# A nanobody against a Lactiplantibacillus DUF6941 protein

An arginine stands out on one of the target's strands, a positive charge near a stretch of asparagines, phenylalanines and aliphatic side chains. The target is a DUF6941 family protein from Lactiplantibacillus, possibly a single domain of it, and the binder is a 113-residue nanobody.

Target: MTEESISAQIVFSENIDRVNNQNGLGSTVRLVNPTLTLGMPIVPTALSFSATVLTDGLSFDTDHHIKFTITDENNNVLSKVEGDIKSFAEPTKGGFNFNLDFRNVVFQQAGEYNGIFSLDGQNIQSQKFRTFATSVAPTDGMN

Starting nanobody: QVQLQESGGGLVQAGGSLRLSCAASGNINSFDLMGWYRQAPGKEREFVAAIDDFGRTYYADSVKGRFTISRDNAKNTVYLQMNSLKPEDTAVYYCASLFNGYWGQGTQVTVSS

Co-folded model of the target and the binder:
């Protein structure tokens, strides 16, 4: 019987900037252009973007398997990142914040997509996003 | 592929300090969650410290207040500053990418009485 109530939030962004903290300890993450929509300069195309997952309520007294999956509206997988988190042998609940870089993910068409965060085989949170064809035309008549 | 290379281990007297470094190379999400583990003779490998992408840190109770984990994202390097060292800190220290399951080869730390 699981007693854990894990919460997660998913934020997509066009990029992540990682900079060192002013005090010289640790780093700061800056989400560049958080968005629920991504432009496709041509269709189909490959896009690169970041998914930030903010978690709370995770127990660190056992190993966990983390998975993040990008799917289309028919649940076909376009890309995924997955891995294991080793236990800390600590009873105190907390969370990790994950910044996942997705590189060159091929989108066959403009449309609706999902980012799905899973913990230990259980989907914890899902975030819909969309892609759309951009109007980048160099044909304004003056070339 | 992620490669992790530890350095900075050695022999030090009790009460002394050492700074361990872990240089990481690779192109994937390997730096999302980094940590240090240690294995002392006759004991199982145990957690020491971890740091996430946002700089949040986690420590085993036995090292809180003495050890500090930090990272330099420009160099893809994680550090463990170990102060007030005790003989019971003697162990092989391993750098790990916990999200992707990669481990370094380890560096020996020996604290003499």
């Amino acid at each position: 019987m699981t007693e854990e109530s894990i919460s997660a939030q998913i934020v997509f962004s066009e990029n992540i900037d990682r900079v060192n903290n002013q005090n010289g300890l640790g780093s700061t993450v800056r989400l560049v252009n958080p968005t629920l929509t991504l432009g496709m300069p041509i269709v189909p195309t490959a896009l690169s973007f970041s998914a930030t997952v903010l978690t709370d309520g995770l127990s660190f007294d056992t190993d966990h398997h983390i998975k993040f999956t990008i799917t289309d509206e028919n649940n076909n997988v376009l890309s995924k990142v997955e891995g294991d988190i080793k236990s800390f042998a600590e009873p105190t609940k907390g969370g990790f914040n994950f910044n996942l870089d997705f590189r060159n993910v091929v989108f066959q068409q403009a449309g609706e997509y999902n980012g799905i965060f899973s913990l230990d085989g259980q989907n914890i949170q899902s975030q819909k996003f969309r892609t759309f064809a951009t109007s980048v035309a160099p044909t304004d008549g003056m070339n | 592929q992620v490669q992790l290379q530890e350095s900075g281990g050695g022999l030090v007297q009790a009460g002394g300090s050492l700074r361990l470094s872990c240089a990481a190379s690779g192109n994937i999400n390997s730096f999302d969650l980094m940590g240090w583990y240690r294995q002392a003779p006759g004991k199982e490998r145990e957690f020491v410290a971890a740091i996430d992408d946002f700089g949040r840190t986690y420590y085993a109770d036995s090292v809180k207040g003495r050890f500090t984990i930090s990272r330099d994202n420009a160099k893809n390097t994680v550090y463990l500053q170990m102060n007030s060292l005790k003989p019971e800190d003697t162990a092989v220290y391993y750098c790990a990418s916990l999200f992707n399951g990669y481990w370094g080869q380890g560096t020996q730390v020996t604290v003499s009485s």

All structures and outcomes here are computed, and none has been tested in the laboratory. Numbering runs sequentially along each chain and follows no antibody scheme.

The arginine is the target's Arg18, initially paired with Asp53 in the binder's CDR2. Each design below modifies the binder and is compared with the best design so far.

## CDR3 and the hydrophobic patch

F99Y adds a hydroxyl to the CDR3 phenylalanine that rests against the target's Ile66, Val81, Glu82, Phe98 and Leu100. The design scores below the start, and its placement on the target is uncertain. A polar tip may be hard to accommodate among these mostly nonpolar neighbors.

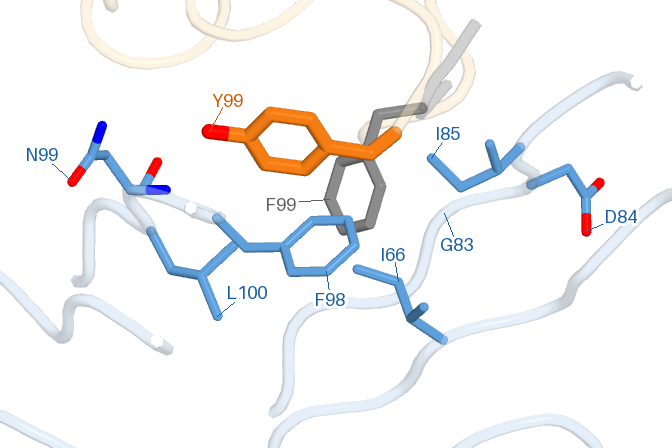
F99Y near the target's Ile66, Phe98 and Leu100, with the old side chain in gray, the new one in orange and target residues in blue. In every panel, a dashed line is a polar contact in that particular model; some don't hold up in repeat predictions, and the text doesn't count them.

F99E puts a carboxylate in place of the same ring. This is computed to be strongly unfavorable, again without a reliable pose. The likely cost is twofold: aromatic surface disappears, and a charge must give up water to enter a greasy patch.

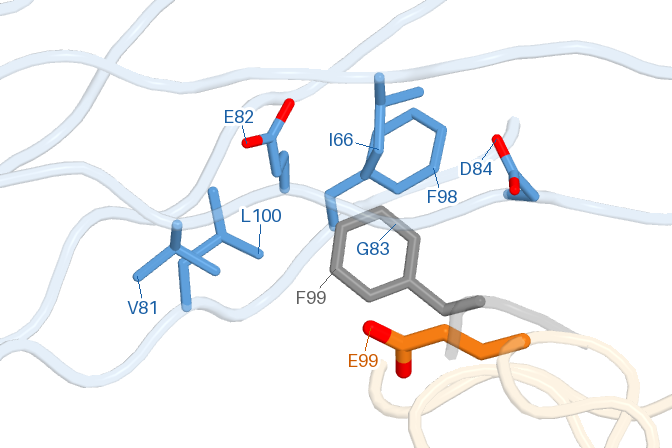
F99E with the target's Ile66, Val81, Phe98 and Leu100.

## CDR2 and the asparagine strand

D52K and D53E change adjacent CDR2 residues. The binder's Asp52 hydrogen-bonds to the backbone of the target's Asn97, while Asp53 forms the salt bridge with Arg18 and a hydrogen bond to the target's Asn99. The pair scores below the start and has no dependable docked arrangement. Either the charge reversal or the longer acid could disturb this network.

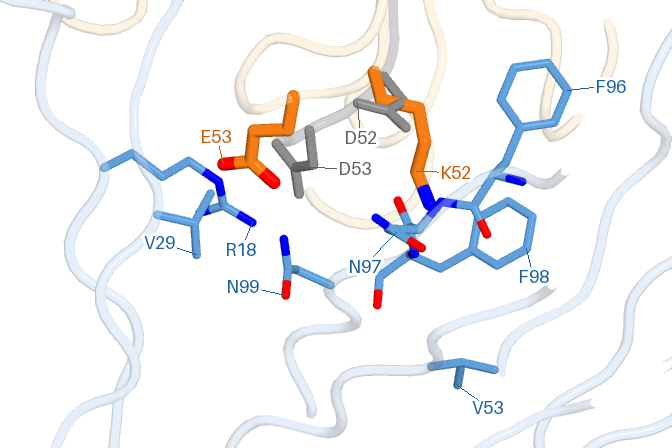
D52K and D53E, laid onto the earlier design's pose, with the target's Arg18, Asn97 and Asn99.

F54Y adds a hydroxyl to the CDR2 ring lying against the target's Val29, Asn97 and Asn99. The change is computed to be favorable and is carried forward. Tyr54 keeps its contact with Val29 and hydrogen-bonds to both asparagines, whose amides plausibly make a hydroxyl welcome here. Nearby contacts also shift: the binder's Asp53 gains a backbone hydrogen bond to the target's Ser27, while binder residues 52 and 58 lose their bonds to the target backbone.

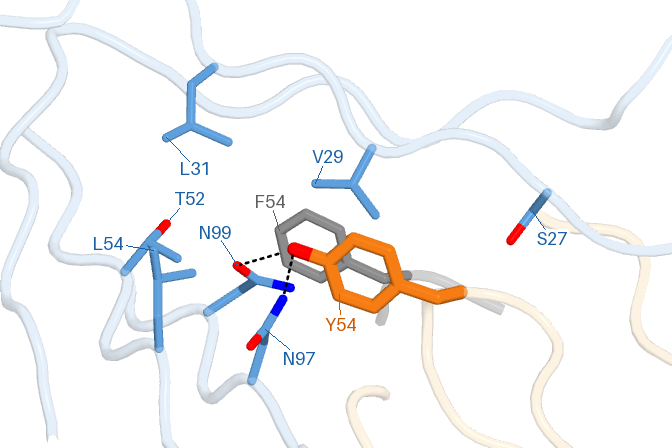
F54Y with the target's Val29, Asn97 and Asn99.

## CDR3 and the edge of the site

G101D gives a side chain to a CDR3 glycine that has no consistent contact with the target. It scores below the best design so far. The new aspartate only grazes the target's Asp84 and Lys86, so any attraction to the lysine may be offset by the nearby acid. Losing glycine's flexibility could also strain the loop.

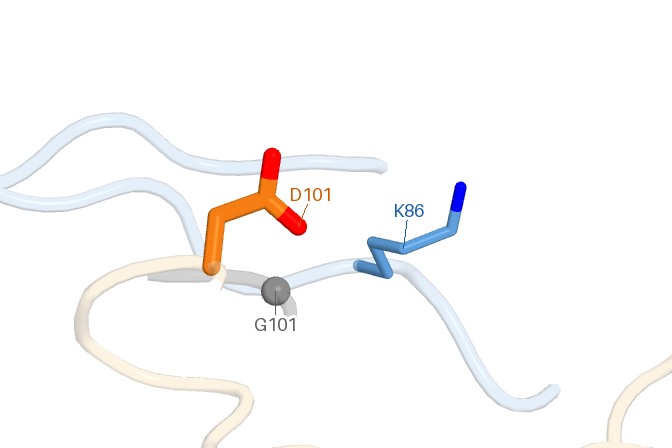
G101D beside the target's Lys86.

L33S, L98F and N100K come together. In CDR1, Leu33 touches the target's Phe88 and Phe96. In CDR3, Leu98 brushes the target's Asp84 through Lys86 and Phe88, and Asn100 makes a main-chain hydrogen bond with Asp84. The design scores far below the best so far, with no trustworthy pose. Removing a leucine from between aromatic rings is one possible cause, but the three effects cannot be separated.

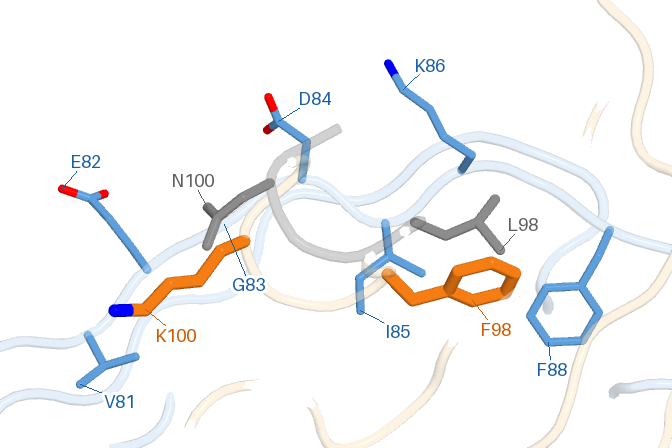
L98F and N100K along the target's Asp84, Ile85, Lys86 and Phe88.

## CDR2 and CDR1 around the asparagines

Y54W enlarges the binder ring that touches the target's Val29 and hydrogen-bonds to Asn97 and Asn99. The change is computed to be unfavorable. Tryptophan still lies against Val29 and Asn97 but makes neither hydrogen bond, suggesting that extra bulk does not make up for the hydroxyl.

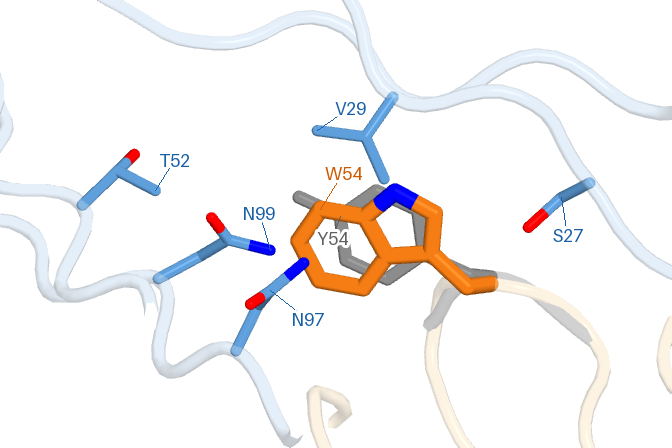
Y54W with the target's Val29, Asn97 and Asn99.

D32N, D52E and Y54F alter three binder residues: Asp32, bonded to the backbone of the target's Asn99; Asp52, now against the target's Phe96; and Tyr54, with its bonds to the two asparagines. This combination scores above the best design so far and replaces it.

Asn32 keeps the backbone bond and adds contact with the target's Phe98 and Asn99. Glu52 stays against Phe96, and Phe54 touches Val29 and both asparagines without hydrogen bonds. The binder's Leu33 and Tyr58 also reach the target's Phe60. A neutral amide at 32 may settle against the strand more easily than an acid, though no change is isolated. The hydroxyl at 54 is evidently dispensable in this setting.

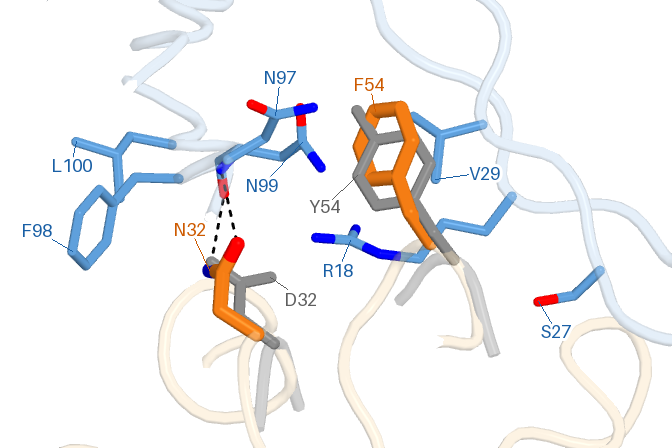
Y54F and D32N with the target's Val29, Asn97, Phe98 and Asn99.

## CDR1 and the end of the strand

N29R, E52D and Y58N span two loops. Asn29 in CDR1 touches the target's Val81, Leu100 and Asp101 and hydrogen-bonds to the Asp101 backbone. In CDR2, Glu52 meets the target's Phe96, and Tyr58 lies against Phe60, Phe88 and Glu90. Together the changes are computed to be unfavorable.

Arg29 forms a salt bridge with Asp101, but leaves Val81 and Leu100 and approaches the like charge of the target's Arg103. Asp52 recovers its bond to the Asn97 backbone, while Asn58 only skims the target's Gly95 and Phe96. The new polar contacts may be worth less than the lost packing.

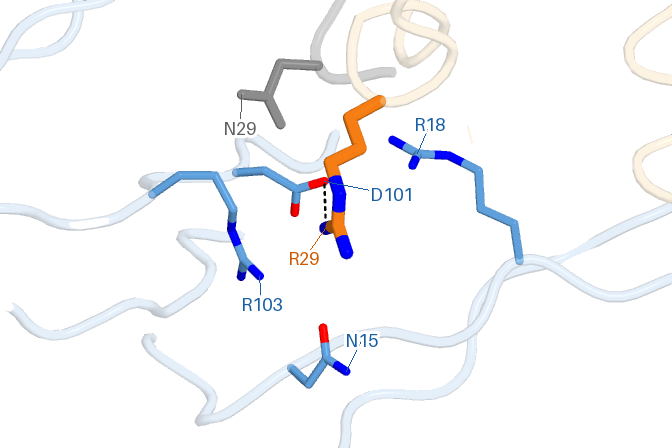
N29R, with the old binder laid onto the new pose, near the target's Asp101 and Arg103.

N29Y and L33V replace the same asparagine and shorten the binder leucine touching the target's Phe60 and Phe96. The design scores about level with the best so far and is not carried forward. Tyr29 touches Asp101 and makes a backbone hydrogen bond to Arg18, and Val33 retains only Phe96. The binder's Ser30 takes over the Leu100 contact and the bond to the Asp101 backbone, so a rearranged CDR1 appears to compensate.

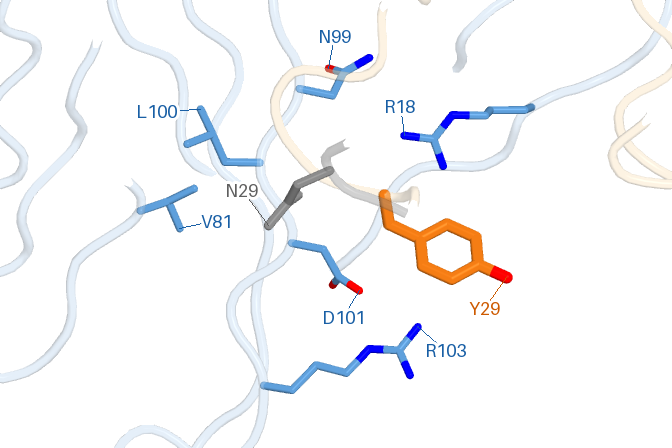
N29Y with the target's Arg18, Val81, Leu100 and Asp101.

N29F and N100G remove two binder amides: Asn29 at the target's Val81, Leu100 and Asp101, and Asn100, which touches the target's Gly83 and bonds to the backbone of Glu82 and Asp84. The result scores below the best design so far. Phe29 keeps the nonpolar contacts but loses Asp101, and Gly100 keeps only the main-chain bond with Asp84. Lost hydrogen bonds at either position could account for this.

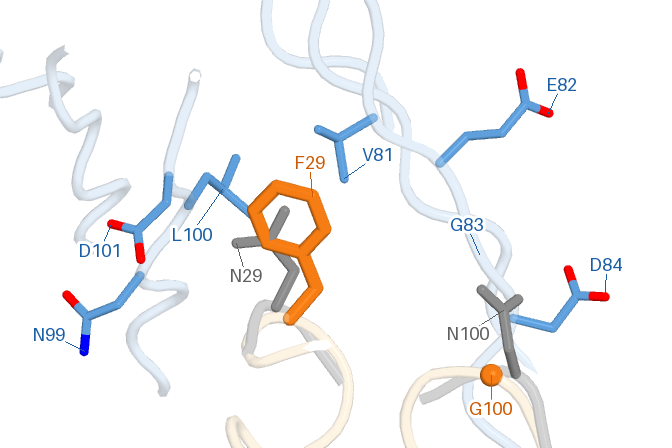
N29F and N100G with the target's Val81 through Asp84, Leu100 and Asp101.

## The arginine and the hydrophobic patch

N29I, E52W and D53T change the binder's Asn29 by the target's Asp101, Glu52 against Phe96, and Asp53, which pairs with Arg18, touches Val29 and bonds to Ser27 and Asn99. The set is computed to be strongly unfavorable, and no clear pose emerges. Threonine cannot form the salt bridge, though crowding by tryptophan or loss of the amide at 29 may matter as much.

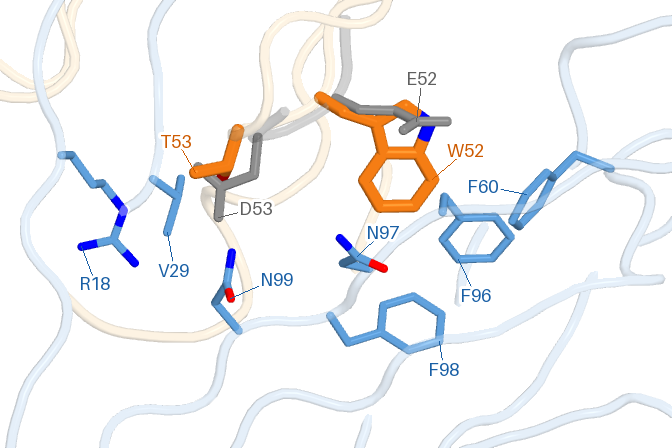
D53T and E52W with the target's Arg18, Phe96, Asn97 and Asn99.

N29R, D53W and F99K replace the same Asn29 and Asp53 along with the binder's Phe99, now against the target's Ile66, Glu82, Gly83, Ile85 and Phe98. This design scores far below the best so far and cannot be placed reliably. It removes Arg18's partner and offers a charge to the hydrophobic patch, either of which could be costly.

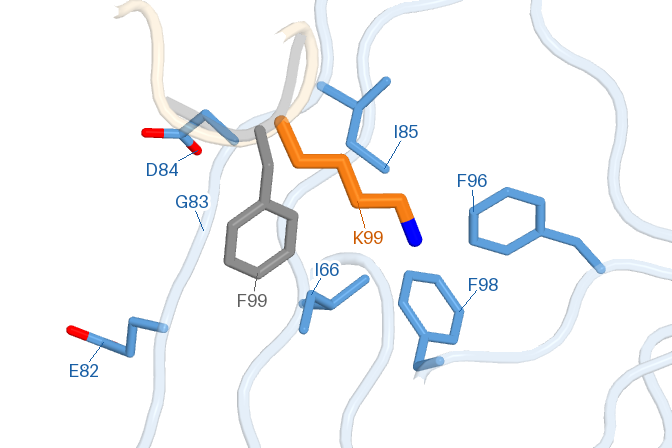
F99K, laid onto the earlier design's pose, with the target's Ile66, Ile85 and Phe98.

N29K and F99Y again change the binder's contacts at the target's Asp101 and at the Ile66 patch. The pair is computed to be strongly unfavorable. Lys29 finds no lasting partner despite the nearby acid, and Tyr99 retains only Ile66 and Gly83. This fits the earlier result for F99Y alone, although the lysine may share the cost.

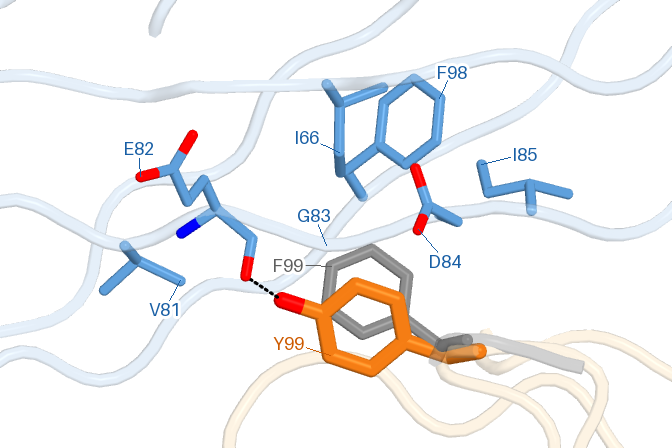
F99Y with the target's Ile66, Gly83, Ile85 and Phe98.

## CDR2 and the aromatic loops

R56K and Y58F are conservative CDR2 changes. Arg56 hydrogen-bonds to the backbone of the target's Gly95, and Tyr58 rests against the target's Phe60, Phe88 and Glu90. The design scores above the best so far, and both changes are kept.

Lys56 and Phe58 preserve these contacts. Farther away, the binder's Ile28 gains a backbone hydrogen bond to Arg18, and framework residue Asn73 engages the target's Ser27 and Thr28. A less polar ring may suit the two target phenylalanines, but the local contacts do not explain the gain or say which change supplies it.

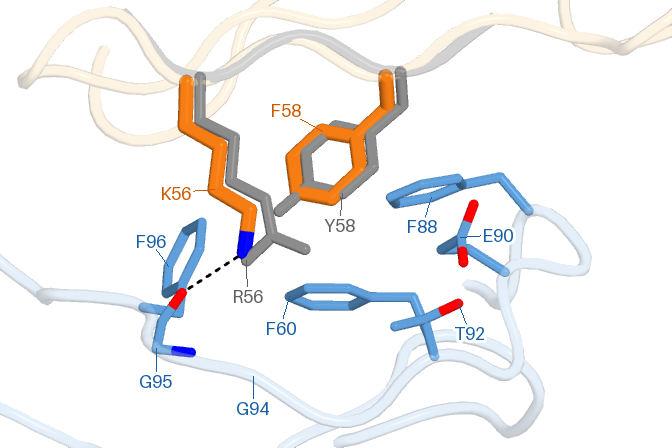
Y58F and R56K with the target's Phe60, Phe88, Glu90 and Gly95.

F58H, L98V and N100Q alter that binder ring and two CDR3 residues, Leu98 against the target's Phe88 and Asn100 against Gly83. The combination scores far below the best design so far. His58 keeps the ring's neighbors and adds a hydrogen bond to Glu90, Val98 shifts to the target's Ile85, and Gln100 bonds to the Glu82 backbone. Meanwhile, the binder's Ile28 and Asn73 lose hydrogen bonds on the Arg18 side. The binder may sit less well overall, though the contacts leave the size of the drop unexplained.

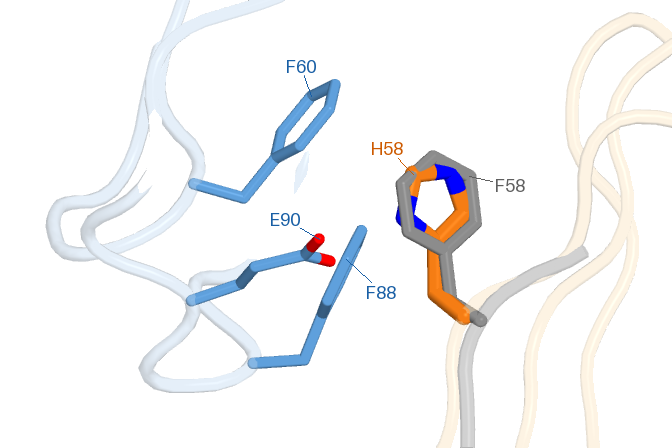
F58H with the target's Phe60, Phe88 and Glu90.

## The whole interface

The best design overall carries D32N, D52E, R56K and Y58F, with position 54 back at its original phenylalanine. It scores far above the start, and its interface is predicted with confidence.

Final nanobody: QVQLQESGGGLVQAGGSLRLSCAASGNINSFNLMGWYRQAPGKEREFVAAIEDFGKTFYADSVKGRFTISRDNAKNTVYLQMNSLKPEDTAVYYCASLFNGYWGQGTQVTVSS

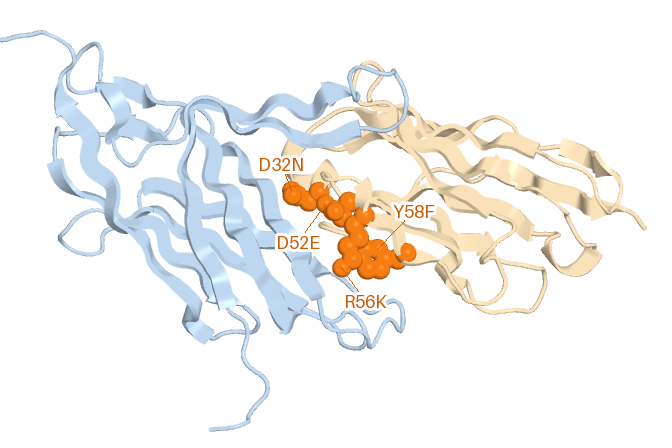
The final complex, with the target in pale blue, the binder in pale orange and side chains that differ from the start as orange spheres.

The predictions favor phenylalanine at binder position 99, against the target's Ile66, Ile85 and Phe98. They also favor keeping Asp53 opposite Arg18 and the target's Asn99, although it is only ever replaced alongside other changes. Position 54 suits phenylalanine or tyrosine over the target's Val29 and Asn97, and position 58 suits the same rings against Phe60 and Phe88, with phenylalanine at both in the best design.

Around these anchors, the favored binder has Asn29, Asn32 and Lys56 bonding to the target backbone, Leu33 and Glu52 against Phe96, Leu98 against Phe88, and Asn100 beside Gly83. Much of this evidence comes from combined changes, and tyrosine at 29 is tolerated alongside Val33.

The predictions argue against a hydroxyl or charge at binder position 99, tryptophan at 54 and aspartate at 101. More tentatively, they discourage a positive residue at 29 and a more polar replacement for the ring at 58, even when it brings a new salt bridge or hydrogen bond.